# Fitting a minibinder to the helices and strands of HY280_03645

The surface this binder covers is mostly helical, with aromatic and aliphatic side chains set among lysines and a few strands nearby. It belongs to the UPF0102 protein HY280_03645 from a Nitrospinota bacterium. The binder is an 83-residue, three-helix minibinder.

Target sequence: MFEFLKKFKQKALVYGKSSEKTAEKYLRKKGYKIVETNYRCKKGEIDIIALHKKYLVFCEVKARRNQTYGSALEAVTPSKIRKIRLTAEDYLLKKNLKDADCRFDVLTIDETPDGTRMELITNAF

Starting binder: SESVSEEEEDELLRERREELRNLRKMFEEEFEEYVRKNGINLSPSEAESIIDRLFFQSMKELAEEHGPFFASLFAILKAEVQQ

Backbone model:
Amino acid sequence: MFEFLKKFKQKALVYGKSSEKTAEKYLRKKGYKIVETNYRCKKGEIDIIALHKKYLVFCEVKARRNQTYGSALEAVTPSKIRKIRLTAEDYLLKKNLKDADCRFDVLTIDETPDGTRMELITNAF
Amino acid sequence: SESVSEEEEDELLRERREELRNLRKMFEEEFEEYVRKNGINLSPSEAESIIDRLFFQSMKELAEEHGPFFASLFAILKAEVQQ
Repeated sequence: MFEFLKKFKQKALVYGKSSEKTAEKYLRKKGYKIVETNYRCKKGEIDIIALHKKYLVFCEVKARRNQTYGSALEAVTPSKIRKIRLTAEDYLLKKNLKDADCRFDVLTIDETPDGTRMELITNAF
Repeated sequence: SESVSEEEEDELLRERREELRNLRKMFEEEFEEYVRKNGINLSPSEAESIIDRLFFQSMKELAEEHGPFFASLFAILKAEVQQ
């Protein structure tokens, strides 16, 4: 049995979280200032927390494999939206930022052999 | 009407290829440790073949189960294997 495969995947996941730089670089080019990534609490997790204009932005990064025609905006599920909102509330409380103007964005990443396509949807929910 | 950011796409692709190489190196290190611990003797070509197959499958699973980072890397890996 290849126990090293499990160990590799665990290390790769750690590497991937510290190396979500592609999404971060894209957001920085769009004028976002990254504050924190991979914020977690018991209620859920948020991929990227950033400042953009006057907003504190909670951004969900969503990959699309094998492009599905007509599904350019595959919506984040209501259950996921609820978890993201609850996690954002936890962040605001812990950082004493409950008066901040907040926004929820979605960054979709579409992978093809020719390269990556990104779509940023501001105020997505 | 179209100043497509070719330079940005080239830089992004280069960065992704570097990240893919880093993950491949991590895989090779885990494989080599496993081989050493278990007293497995492999020729260089046998080891490379096994690494290629298992790394491809592991990256496929990561792309299917986890975020956009791995999906973009797997797309590059697929294209390289098909060349």

All structures here are predicted, and every binding outcome is computed from them rather than measured. Each mutant is made from, and compared with, the best design so far: the incumbent.

## The binder's N-terminus and first helix

The first mutant is S3V+V4L+E19Q+L77E. Of the original residues, only Glu19 has a steady partner, the target's Tyr15. Versus the starting design, the mutant is predicted to bind better, and it becomes the incumbent.

The binder shifts. Its Leu4 and Glu2 make backbone hydrogen bonds with target Thr116 and Met118, and Glu2 also reaches target Tyr26 and Lys30. Gln19 keeps the tyrosine contact and hydrogen-bonds to the backbone of target Ser19. Strand-like pairing at the N-terminus plausibly helps, though no replacement is tested alone.

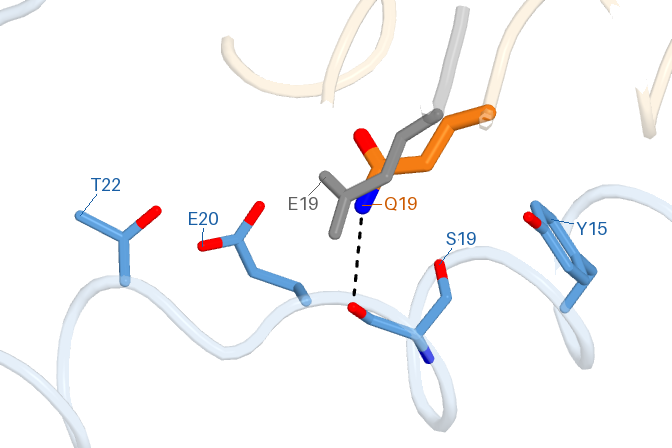
E19Q, with the old side chain gray, the new one orange, and target Tyr15, Ser19, Glu20 and Thr22 blue. Only one of the repeated predictions is pictured each time, with dashes for its possible hydrogen bonds; a bond that most other predictions lack is treated as absent in the text.

M26I changes a methionine lying against target Phe8, Lys11 and Tyr15. The replacement is roughly neutral for predicted affinity, so the incumbent stays. Isoleucine touches the same residues, suggesting that either hydrophobic shape suits this patch.

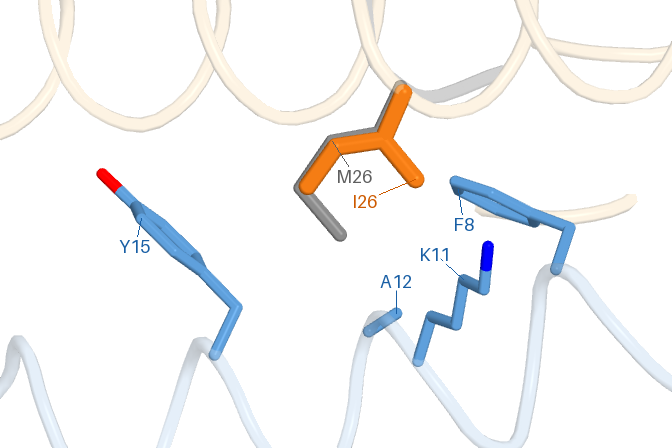
M26I beside target Phe8, Lys11, Ala12 and Tyr15.

Q19D alters the glutamine that spans target Tyr15 and the Ser19 backbone. With Q19D, modelled binding comes out weaker than the incumbent's. Aspartate hydrogen-bonds to Tyr15 but loses Ser19, and binder Arg16 loses its salt bridge to target Glu20. A shorter, charged side chain with no hydrogen to donate probably cannot stand in for the amide.

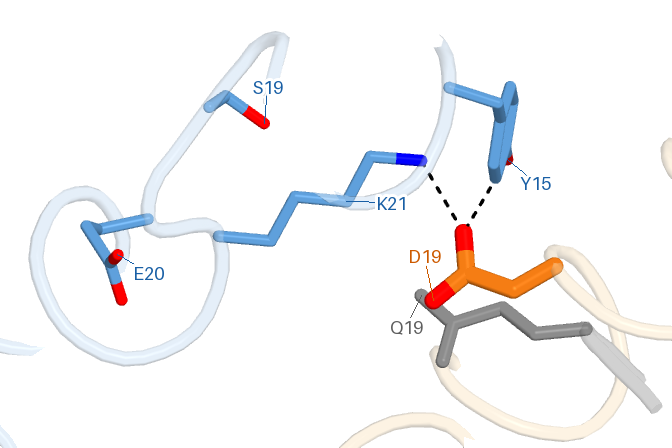
Q19D with target Tyr15, Ser19, Glu20 and Lys21.

In L23V+S72G+A75L, the outgoing Leu23 touches target Phe8, Ala12 and Tyr15, Ser72 hydrogen-bonds to target Glu111, and Ala75 has no steady partner. The mutant is predicted to associate more readily than the incumbent, and replaces it.

Val23 keeps the aromatic contacts, Gly72 gives up the hydrogen bond, and Leu75 settles against target Thr112 and Pro113. Binder Pro68 also gains target Val61 and Ile109. The added nonpolar contact may outweigh the losses, but credit belongs to the combination.

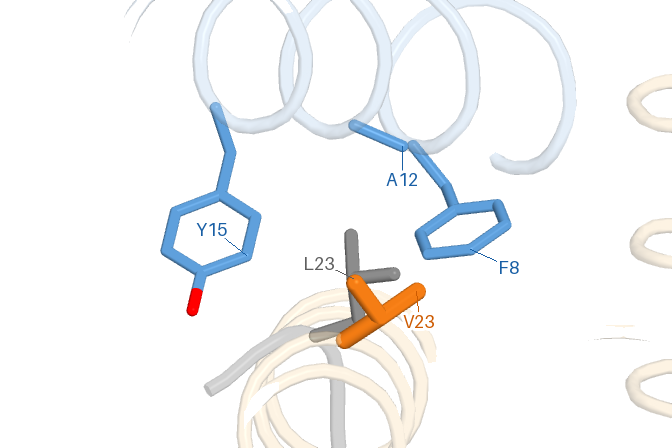
L23V against target Phe8, Ala12 and Tyr15.

Q19Y puts a ring in place of the glutamine beside target Tyr15 and Ser19. The replacement sharply reduces predicted affinity. Tyrosine touches target Tyr15 and Gly16 and bonds to the backbone of Ala12 instead of Ser19, while binder Glu15 loses its salt bridge to target Lys25. The ring's bulk and different reach likely disturb the surrounding fit.

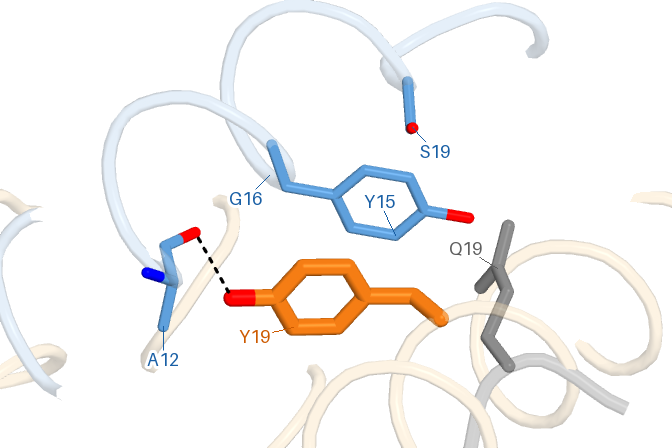
Q19Y among target Ala12, Tyr15, Gly16 and Ser19.

Next comes E2R+V3L+F27L+E33D. Binder Glu2 holds target Tyr26, Lys30 and Met118, and Phe27 nestles against target Phe4, Leu5 and Phe8; Val3 and Glu33 only graze the surface. Versus the incumbent, this mutant is predicted to bind far worse. It cannot be placed reliably, so its contacts are unknown. Repulsion between the new arginine and target Lys30 is one suspect, and loss of the Phe27 ring another.

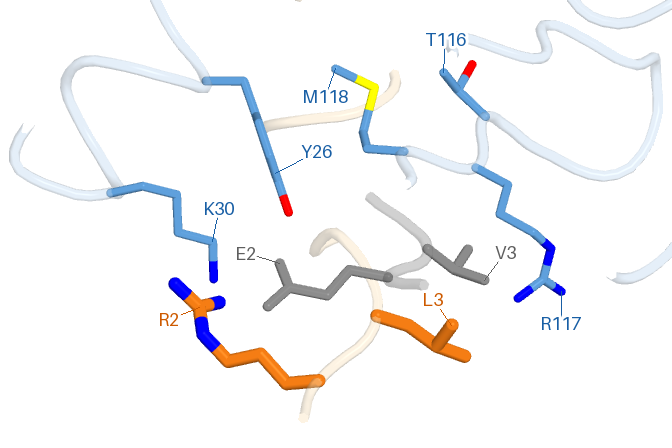
E2R and V3L laid onto the earlier design's pose, near target Tyr26, Lys30, Thr116, Arg117 and Met118.

E11Y+Q19M+M26S+L54N changes residues that contact, respectively, the target's Lys25, Tyr15 and Ser19, Phe8 and Tyr15, and Phe4. With these replacements, computed binding comes out far weaker. No dependable arrangement emerges. The set makes hydrophobic positions polar while removing a charge and an amide, so several mismatches may add up.

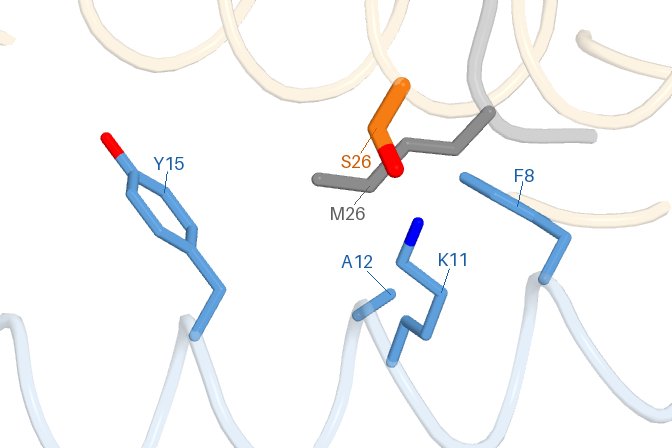
M26S beside target Phe8, Lys11, Ala12 and Tyr15.

## The charged stretch of the interface

In R16K+E33L+F69I, the original Arg16 forms salt bridges with target Glu20 and Glu111 and a hydrogen bond with Thr22. Binder Phe69 covers target Tyr15, Gly16 and Glu20, while Glu33 is peripheral. The mutant is expected to associate less readily than the incumbent.

Lys16 keeps the salt bridges but not the hydrogen bond, and Ile69 touches target Gly16 and Lys17. Arginine's broad guanidinium group may serve several partners better than lysine's amine, though the other replacements could contribute.

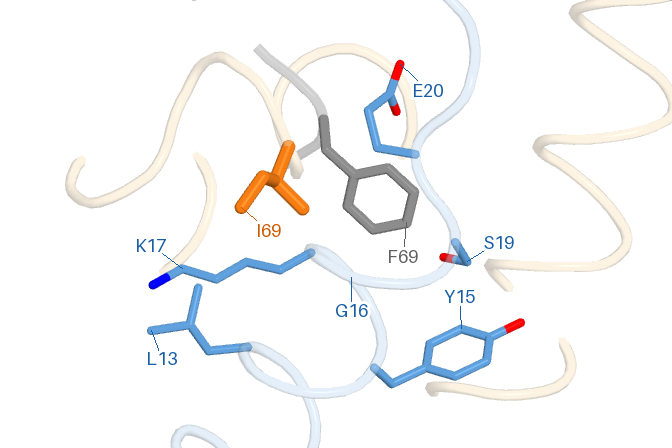
F69I near target Tyr15, Gly16, Lys17 and Glu20.

E2D+E8A+E11F replaces glutamates paired with target Lys30, Lys29 and Lys25, respectively. Versus the incumbent, it binds far worse in the prediction. The binder shifts, none of the new residues finds a steady partner, and Leu4 loses its backbone bond to target Thr116. Losing the charge pairs probably loosens this whole end. Aspartate keeps the charge at position 2, but in this combination that does not preserve the contacts.

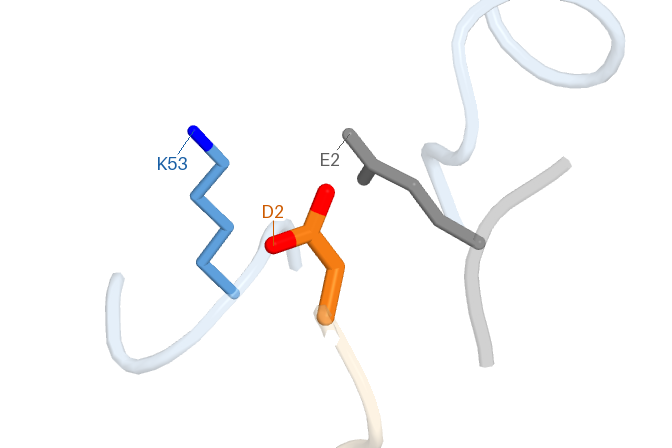
E2D, with the old binder laid onto the new pose and target Lys53 drawn.

L12Y+R16V+E33Q changes Leu12, which rests on target Glu111 and Thr116, along with the bridging Arg16 and peripheral Glu33. These replacements greatly reduce predicted affinity, and the binder's position becomes uncertain. Valine cannot supply arginine's salt bridges, and tyrosine may crowd the space that leucine fills.

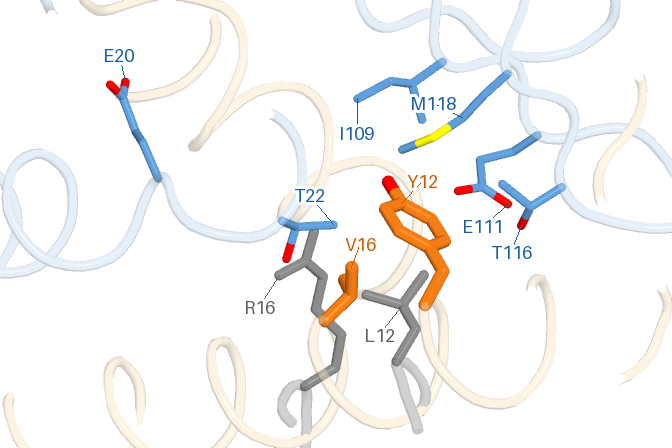
L12Y and R16V with target Glu20, Thr22, Glu111 and Thr116.

In E8L+E11N+Y34R+L54I, the outgoing glutamates pair with target Lys29 and Lys25. Binder Tyr34 and Leu54 touch target Phe4, and Tyr34 also bonds to the backbone of target Met1. With this set, modelled binding comes out far weaker. There is no trustworthy structure to inspect, but lost charge pairs and lost aromatic packing are both plausible causes.

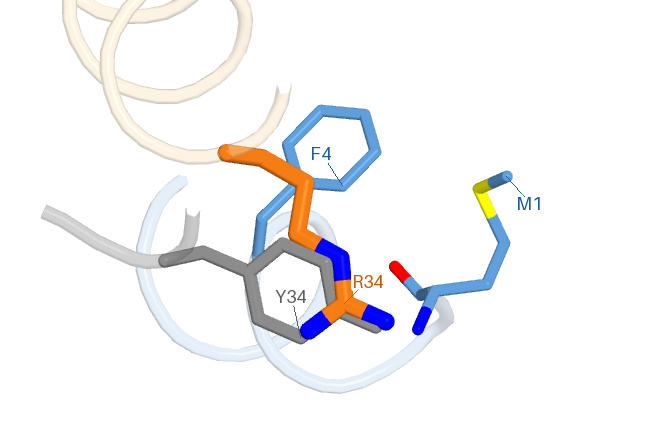
Y34R next to target Met1 and Phe4.

## Both flanks of the target's helical surface

F69P replaces the ring over target Tyr15, Gly16 and Glu20, at the start of the binder's third helix. The mutant is predicted to associate more readily, and becomes the incumbent.

Pro69 keeps target Gly16 and Glu20. Binder Pro68 now touches that glutamate too, Leu12 reaches target Thr22, and Gln19 gains another hydrogen bond to target Ser19. Here a single replacement earns the credit. Proline often suits a helix's first turn, and its compact, rigid ring may let the neighbors seat more closely.

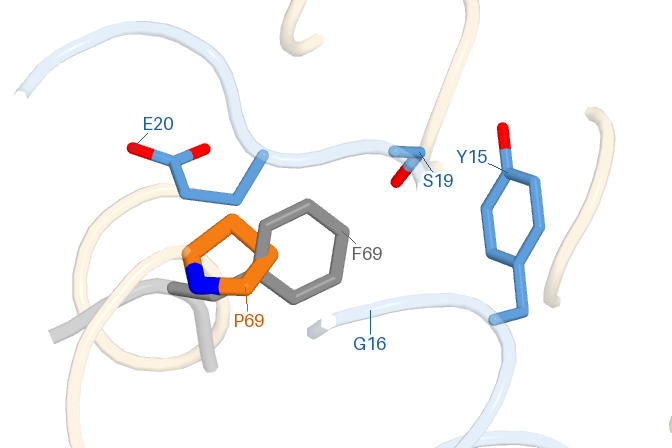
F69P beside target Tyr15, Gly16, Ser19 and Glu20.

E11R+N22F+K60S alters Glu11, paired with target Lys25, and Asn22, which leans on and hydrogen-bonds to target Tyr15. Binder Lys60 has no steady partner. Versus the incumbent, the mutant is predicted to bind far worse, with no reliable placement. Arginine may repel the target's lysine, and phenylalanine cannot reproduce asparagine's hydrogen bond.

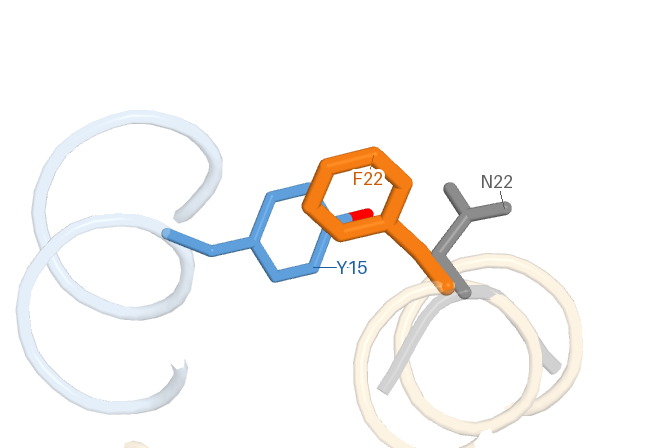
N22F laid onto the earlier design's pose, beside target Tyr15.

## The binder's second helix and adjoining loop

R16K+L54Y+P68L changes the bridging Arg16, a leucine that grazes target Phe4, and Pro68, which sits among target Glu20, Val61, Lys62, Ala63 and Ile109. The replacements reduce computed affinity by a large margin.

Leu68 leaves that site for target Leu13 and Gly16, Lys16 retains only target Glu111, and Tyr54 touches target Leu5. Both the vacated proline site and the thinner polar network are likely costs.

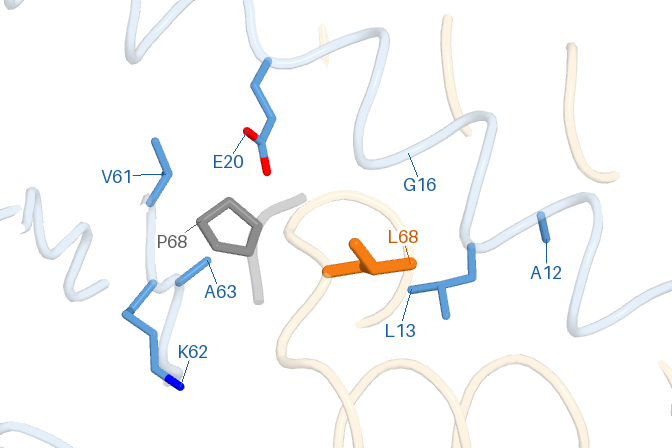
P68L with target Leu13, Gly16, Glu20, Val61, Lys62 and Ala63.

E15F+L62F+P68A replaces the same proline, plus Glu15, paired with target Lys25, and Leu62, which touches target Lys9 and Leu13. With these changes, predicted binding comes out weaker than the incumbent's. Phe62 adds target Phe8 and Ala12, but Phe15 and Ala68 only skim the surface. The extra packing apparently fails to repay the lost salt bridge and proline contacts.

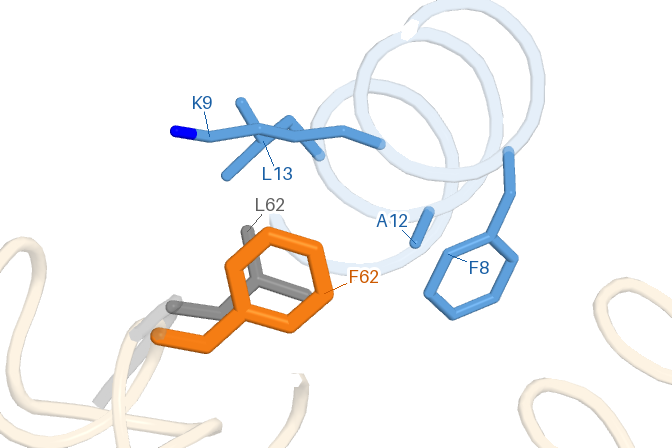
L62F against target Phe8, Lys9, Ala12 and Leu13.

E64Q removes the charge from a glutamate that only brushes target Tyr69. The mutant is predicted to associate about as readily as the incumbent, which stays. Gln64 makes similarly faint contact with target Arg65, so this charge probably matters little.

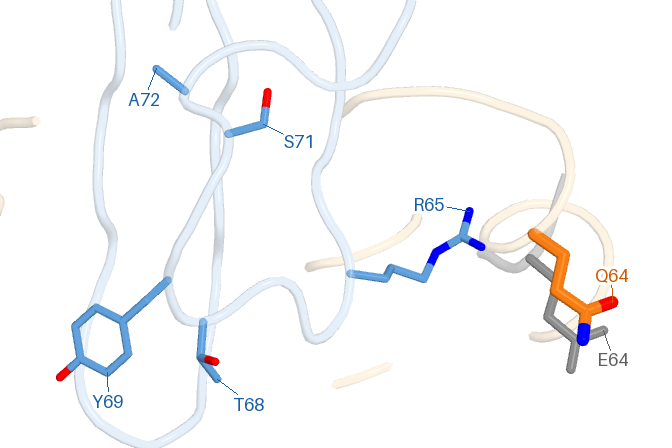
E64Q near target Arg65, Thr68 and Tyr69.

## The whole interface

The best design carries S3V+V4L+E19Q+L23V+F69P+S72G+A75L+L77E. It is predicted to bind far better than the starting design, with a confidently modelled interface.

Final binder: SEVLSEEEEDELLRERREQLRNVRKMFEEEFEEYVRKNGINLSPSEAESIIDRLFFQSMKELAEEHGPPFAGLFLIEKAEVQQ

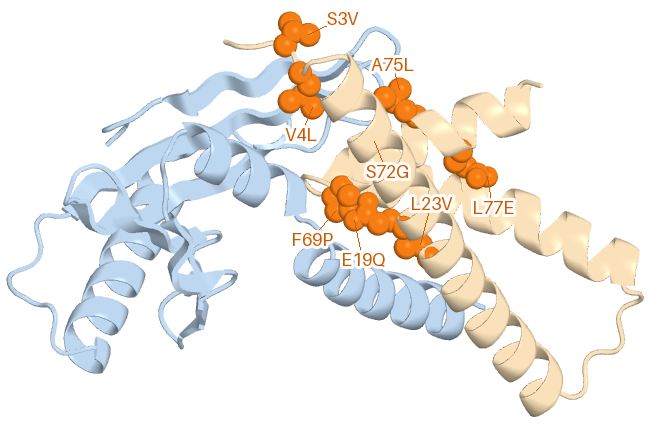
The final complex, with the target pale blue, the binder pale orange, and side chains that differ from the start as orange spheres.

The predictions favor a hydrophobic face against the target's Phe4, Phe8, Leu13 and Tyr15, supplied by binder residues including Val23, Met26, Phe27, Tyr34, Leu62 and Phe70. Isoleucine serves about equally at 26. Beside that face they favor glutamine at 19, whose amide reaches target Ser19, and proline over phenylalanine at 69. Single replacements support the choices at 19, 26 and 69.

Other preferences are less certain because they come from combined replacements. Binder glutamates at 2, 8, 11 and 15 complement the target's Lys25, Lys29 and Lys30, while binder Arg16 spans target Glu20 and Glu111. The binder's N-terminal backbone pairs with the target strand at Thr116 and Met118, and binder Pro68 and Leu75 add nonpolar contact around the strands.

The predictions disfavor aspartate or tyrosine at binder position 19, and combinations that remove or reverse those charge pairs or replace Pro68. They favor keeping each charge and amide within reach of its partner, with close hydrophobic packing alongside.